The target is a CHRD domain-containing protein from Rhodobacterales, possibly a single domain of it. The binding site centres on a proline-rich loop and the strand that follows, bordered by a helix and several acidic side chains.

Target sequence: MPRLTRASATLLAFAATGLLSPAWAEQMMFHADLTGAAQVPPVDTAATGAADVTVDSDAMTVSWTVTYEGLSGDPVAAHFHGPASPEETAPPVIDISANLAQGSAEITPEQMQMIQDGQTYINIHTEANPDGEIRGQVMAAAQ

The binder is an antibody Fv with the starting sequence: VH: QVQLQESGPGLVKPSETLSLTCTVSGFGSQTDWYHWVRQAPGKGLEWLGVIEQAETPKYNTPFTSRLTISVDTSKNQFSLKLSSVTAADTAVYYCARTSESDFEHWGQGTLVTVSS VL: EIVLTQSPDFQSVTPKEKVTITCRASQSVGSLLHWYQQKPDQSPKLLIKHTSTLESGIPSRFSGSGSGTDFTLTINSLEAEDAATYYCQQWIFFLMTFGQGTKLEIK

Backbone model:
Amino acid sequence: MPRLTRASATLLAFAATGLLSPAWAEQMMFHADLTGAAQVPPVDTAATGAADVTVDSDAMTVSWTVTYEGLSGDPVAAHFHGPASPEETAPPVIDISANLAQGSAEITPEQMQMIQDGQTYINIHTEANPDGEIRGQVMAAAQ
Amino acid sequence: QVQLQESGPGLVKPSETLSLTCTVSGFGSQTDWYHWVRQAPGKGLEWLGVIEQAETPKYNTPFTSRLTISVDTSKNQFSLKLSSVTAADTAVYYCARTSESDFEHWGQGTLVTVSS
Amino acid sequence: EIVLTQSPDFQSVTPKEKVTITCRASQSVGSLLHWYQQKPDQSPKLLIKHTSTLESGIPSRFSGSGSGTDFTLTINSLEAEDAATYYCQQWIFFLMTFGQGTKLEIK
């Protein structure tokens, strides 16, 4: 009774080998802790947030996940801003408002370098705090 | 509301320095950005530069050798100096303010003519 | 340096018609593209920020769309008061640039 169930395994093996991640992919991980105290000037809020950020230098993309709690209201906008140190402010450089909780965007070499240099921060804006309620510098995850 | 008013001479001779001052009511916190923008007669808007309080100004590239922007917080003013002017610098000069909550506030503009 | 190129430079239009103005950026600005209106002898006025967000007090006949390098300002049912010059603008990396302008006249 020849049953060729091994043919099904061969098809699965072909699909699995096509999904292997390249060992040479250039991904860097970053993190931001978002607080009102990090705003310039500081904002008095109990709200907090966190962001995990991945830069892929081969794809020229940034991706993020952002969580937050305790905001004075729903976010009205959110961005990466730069170039800025933790004590400075800068205009938006990447708009994440439409996909705040999770998303990705293509970036330029200049935007990539700015993130890698720790010169960007994530800022979440609310109606009560239109200049931002919580903010966090985007820093390499090993810090 | 923020209000901005340009002041300074309306006529400047070629090769001299154009000097303008912008007085700002409700001069803001260190998060405000103060700009100079100009518009030659019949032409479009041209950004000259920006300054945040106590920060180094940033200039549009063609102007980096001729332009100085400075702040006097005690007088609620910021200033423009453009050296070595020619007829090409004849324009209406605007001061403007940006912040995250107020995207743009503009002064009324002042015409500066460069003529011998 | 991000160059913004508008089209058309000039348009003569009939009241109540739809008007479309385009802006093309020399490199991507994402959604960080803004539109201004300037009437004769007046300072520029912000109409739309971040591609599509109408500034407070701006009539709903104005709308914006686009992303990346290609953006559009639309005026539905043009009014006589809309005769003005329109500019796109961006301010990424502290380096502000404006489009060359689009002048609208009413027939």

Residues are numbered sequentially along each chain, not by an antibody scheme. All structures and binding effects here are inferred by computation rather than measured.

## Light-chain F94L

Introducing F94L in CDR-L3 is predicted to impair binding. Phenylalanine rests against target P83, A90 and P91, whereas leucine reaches only P91. Although light-chain L32 gains contact with target D95, this apparently does not repay the lost coverage. The starting sequence remains the working design.

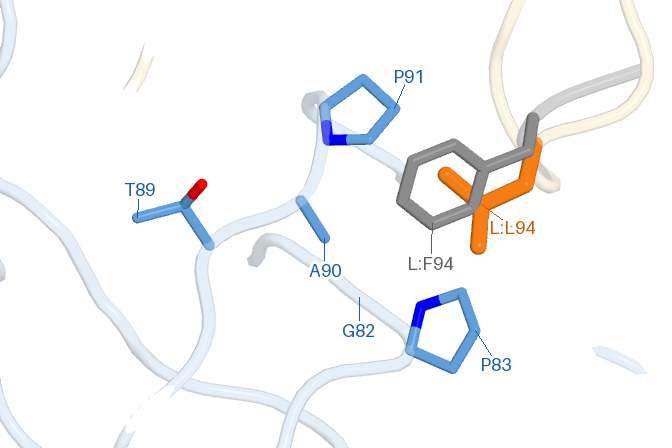
Light-chain F94L beside target P83, A90 and P91, with the old side chain gray, the new one orange and target residues blue. Throughout, dashed lines are the polar contacts of just the one model drawn; the text goes by what most predictions agree on, which may be fewer bonds.

## Light-chain L32F

The computed effect of L32F in CDR-L1 is detrimental. Leucine lies against target P92 and V93, and phenylalanine extends along the strand to I94 and D95. The broader contact does not explain the loss, and leucine stays.

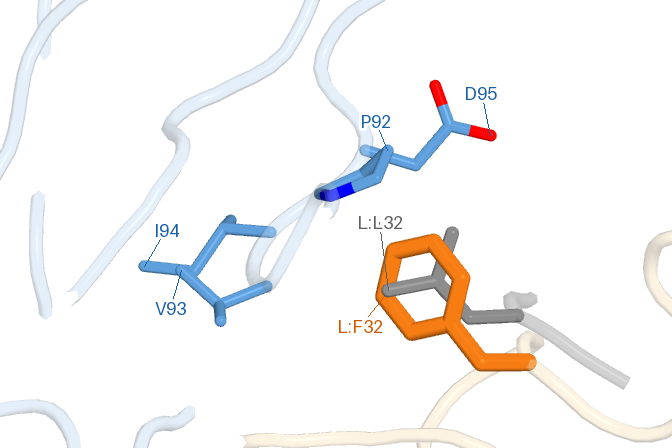
Light-chain L32F with target P92, V93, I94 and D95.

## Light-chain G30D

With G30D in CDR-L1, the candidate is predicted to outperform the working design. Glycine makes no lasting contact, while aspartate hydrogen-bonds to the backbone of target D95, plausibly anchoring the binder loop to the strand. G30D is carried forward.

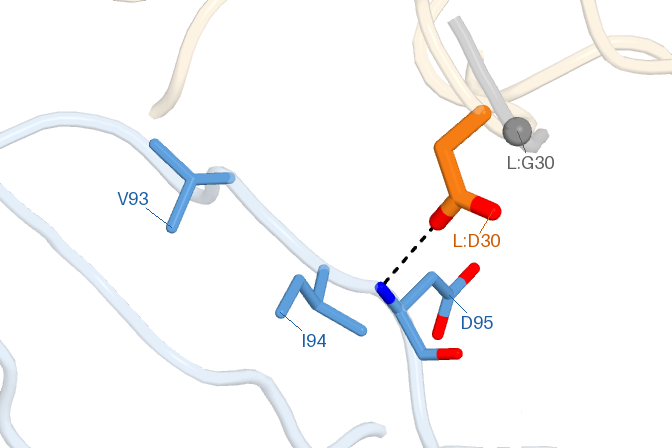
Light-chain G30D near target V93, I94 and D95.

## Light-chain W91F

In the model, W91F in CDR-L3 leaves binding about the same. Either ring lies against target P91, suggesting that the smaller aromatic face is enough for this proline. The working design keeps tryptophan.

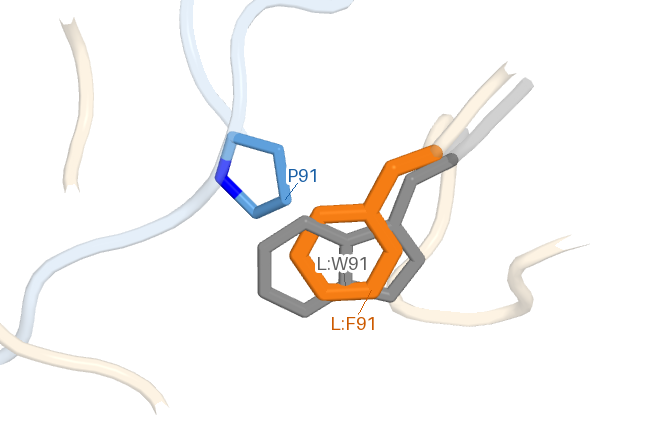
Light-chain W91F beside target P91.

## Heavy-chain E55R

The candidate bearing E55R in CDR-H2 is expected to perform much like the working design. Glutamate sits near the similarly charged target E88, whereas arginine contacts it and forms a salt bridge. Water may screen both interactions enough to make them unimportant. The mutation is not adopted.

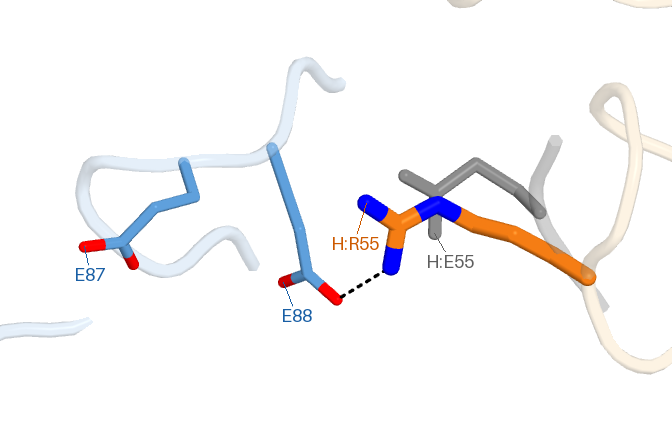
Heavy-chain E55R with target E87 and E88.

## Light-chain W91L

The W91L mutant is predicted to bind far less avidly than the working design. Leucine still touches target P91, as tryptophan does. Since phenylalanine is tolerated here, the likely requirement is a flat aromatic face, which pairs well with a proline ring. Tryptophan stays.

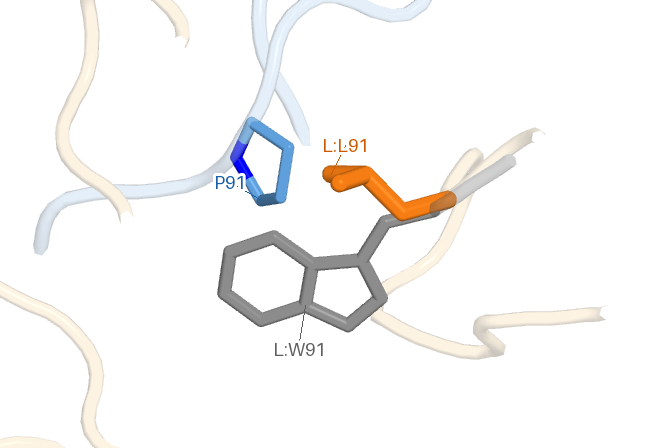
Light-chain W91L beside target P91.

## Heavy-chain S99N

Introducing S99N in CDR-H3 brings essentially no predicted change. Serine only grazes target D131, while asparagine hydrogen-bonds to it, and heavy-chain E100 gains contact with target P92. The new bond may merely replace bonds to water. Serine is retained.

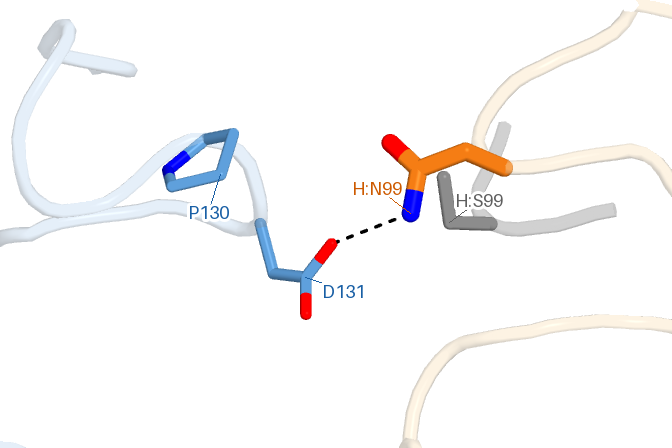
Heavy-chain S99N near target P130 and D131.

## Light-chain L32F alongside D30

The computed effect of L32F on the design carrying G30D is favorable. Phenylalanine keeps leucine's contacts with target P92 and V93, again adds I94 and D95, and now also reaches H79. The gain comes even though light-chain D30 now lies near the negative charge of target D95.

Only G30D separates this candidate from the earlier L32F one, so the aspartate may position the loop in a way that suits the ring. L32F joins G30D in the working design.

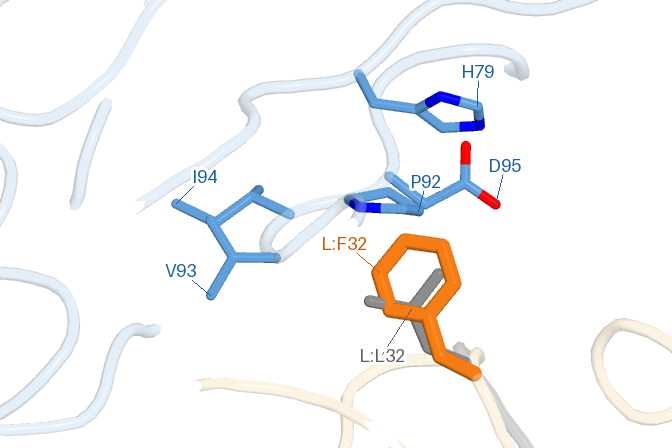
Light-chain L32F with target H79, P92, V93, I94 and D95.

## Heavy-chain W33F

With W33F in CDR-H1, the candidate falls far below the working design in predicted binding. Tryptophan spans target T89, A90 and P91, but phenylalanine loses P91. A single ring seems too small to cover this stretch, and the mutation is dropped.

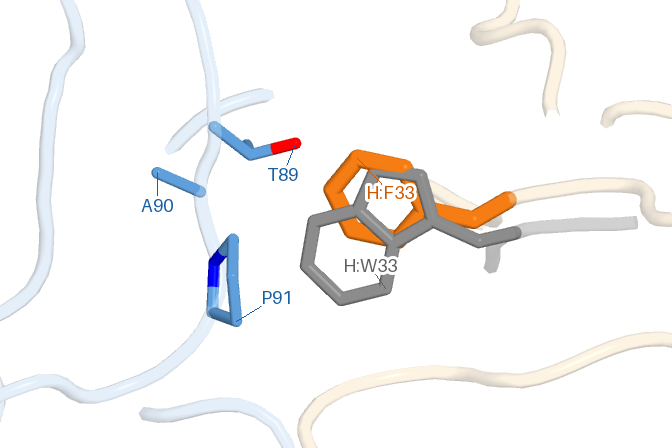
Heavy-chain W33F beside target T89, A90 and P91.

## Heavy-chain T31F

In the model, T31F in CDR-H1 leaves the binder worse at binding. Threonine touches target T89, while phenylalanine instead meets V40 and P41 on another loop. That hydrophobic contact appears a poor exchange for the original fit, and threonine stays.

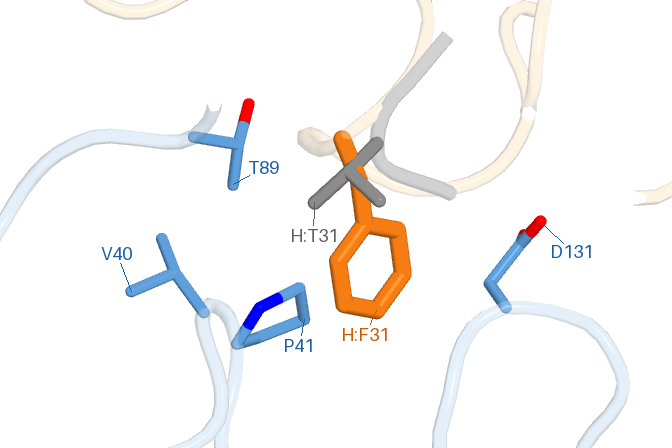
Heavy-chain T31F with target V40, P41 and T89.

## Light-chain S28I

The candidate bearing S28I in CDR-L1 is predicted to underperform the working design by a wide margin. Serine brushes target T108 and isoleucine settles against it, while light-chain D30 is no longer close to the charge of target D95. These seemingly helpful changes do not account for the loss. Serine is kept.

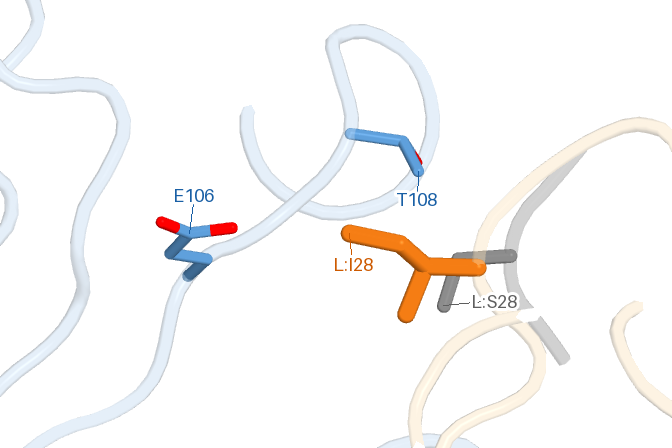
Light-chain S28I near target E106 and T108.

## Light-chain D30M

The D30M mutant is expected to bind far less avidly than the working design. Aspartate contacts target I94 and hydrogen-bonds to the D95 backbone, despite the nearby like charge. Methionine cannot be placed reliably, so its contacts are unknown, though loss of the polar anchor is a plausible cause. Aspartate remains.

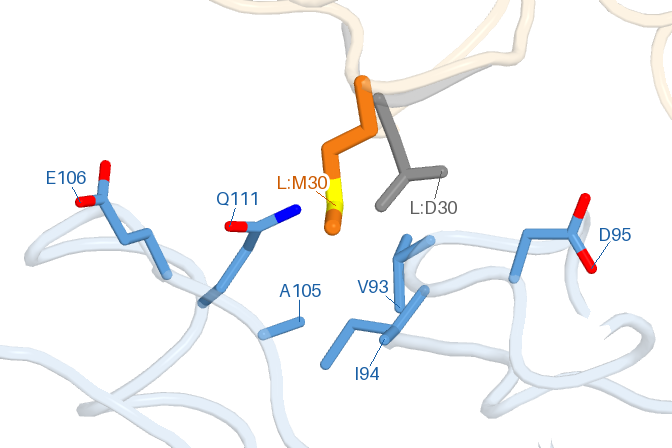
Light-chain D30M with target V93, I94 and D95.

## Heavy-chain E100Y

Introducing E100Y in CDR-H3 is predicted to impair binding. Glutamate only skims target H79, P91, P92, H125 and P130. Tyrosine presses against H79, P92 and H125, and its backbone hydrogen-bonds to target D131. These closer contacts leave the decline unexplained, and the mutation is set aside.

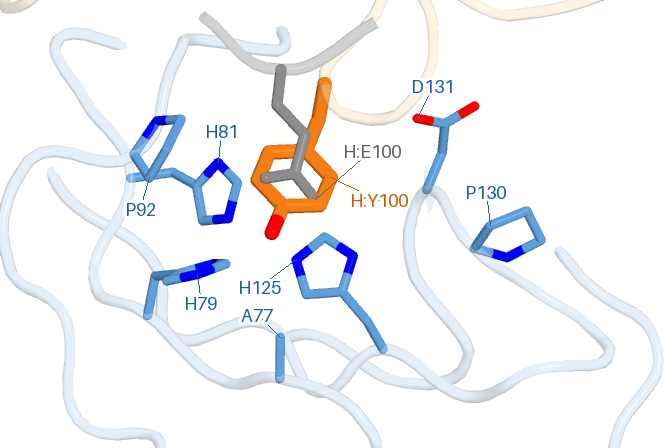
Heavy-chain E100Y among target H79, P92, H125 and D131.

## Heavy-chain W33Y

The computed effect of W33Y is strongly detrimental. Tyrosine hydrogen-bonds to target T89 and the A90 backbone and rests on A90, but like phenylalanine it loses tryptophan's contact with P91. Added polar bonds apparently cannot replace the larger ring, so tryptophan stays.

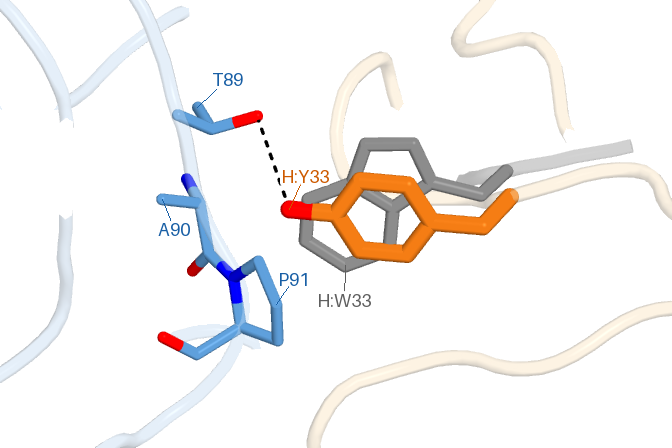
Heavy-chain W33Y beside target T89, A90 and P91.

## Light-chain I92Y

With I92Y in CDR-L3, the candidate is predicted to fall far short of the working design. Isoleucine scarcely meets target P92, whereas tyrosine lies against V93 and hydrogen-bonds to its backbone and to target Q111. Heavy-chain T31 also gains contact with target V40, and heavy-chain S99 bonds to target D131. Nothing in these gains explains the result, and isoleucine is retained.

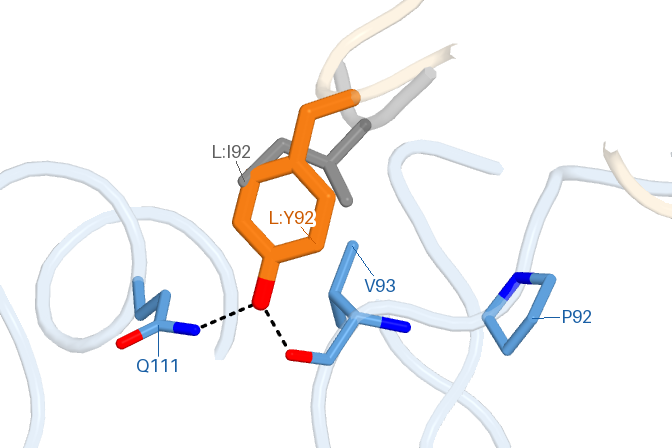
Light-chain I92Y with target P92, V93 and Q111.

## Light-chain F94S

In the model, F94S leaves the binder far worse at binding. Serine holds no persistent contact where phenylalanine covers target P83, A90 and P91. A small polar group probably leaves this nonpolar patch without a partner, and the mutation is discarded.

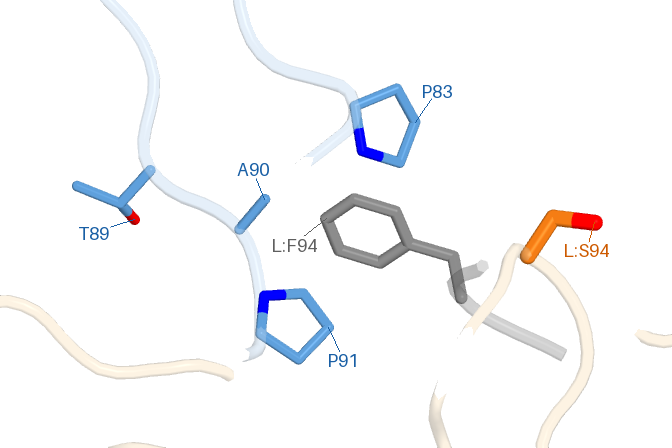
Light-chain F94S near target P83, A90 and P91.

## Light-chain F94V

The candidate bearing F94V is expected to perform far below the working design. Valine loses target A90 and only grazes P83 and P91, although light-chain S31 gains contact with target D95. Together with leucine and serine, this suggests that hydrophobicity is insufficient without phenylalanine's reach or flat face. Phenylalanine stays.

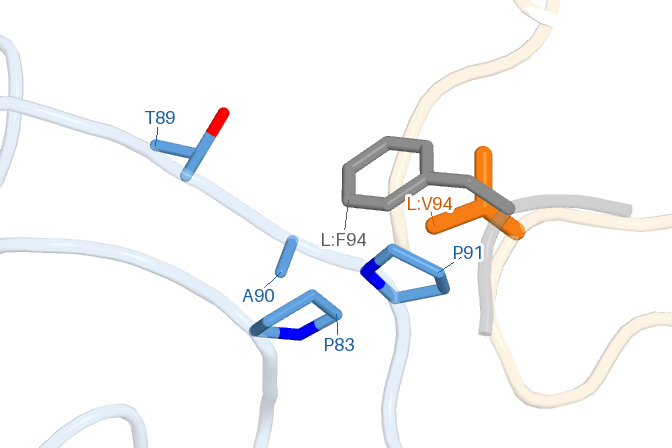
Light-chain F94V beside target P83, A90 and P91.

## What the target wants from a binder

The best design overall carries light-chain G30D/L32F. It is predicted to bind far better than the starting design, and its interface is modelled with confidence.

Final sequence: VH: QVQLQESGPGLVKPSETLSLTCTVSGFGSQTDWYHWVRQAPGKGLEWLGVIEQAETPKYNTPFTSRLTISVDTSKNQFSLKLSSVTAADTAVYYCARTSESDFEHWGQGTLVTVSS VL: EIVLTQSPDFQSVTPKEKVTITCRASQSVDSFLHWYQQKPDQSPKLLIKHTSTLESGIPSRFSGSGSGTDFTLTINSLEAEDAATYYCQQWIFFLMTFGQGTKLEIK

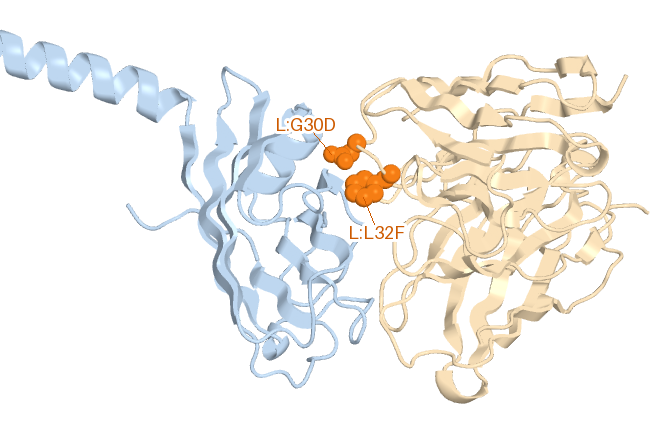
The final complex, with the target pale blue, the binder pale orange and the side chains of light-chain G30D/L32F as orange spheres.

The predictions favor aromatic side chains gathered around target P91: tryptophan at heavy-chain 33, phenylalanine at light-chain 94, and either of the two at light-chain 91. Along the adjoining strand, they favor aspartate at light-chain 30, bonded to the target D95 backbone, and phenylalanine at light-chain 32 once that aspartate is present. Light-chain F93 contacts target V93, E110, Q111 and M114, and heavy-chain E52 hydrogen-bonds to target T89, though neither contribution is tested by mutation.

The predictions argue against nonaromatic replacements around target P91, smaller rings at heavy-chain 33 and methionine at light-chain 30. They also disfavor the bulkier residues tried at light-chain 28 and 92 and heavy-chain 31 and 100. A new salt bridge to target E88 or hydrogen bond to D131 brings no clear computed gain, so the favored binder preserves the aromatic cluster and pairs a polar anchor with a ring along the strand.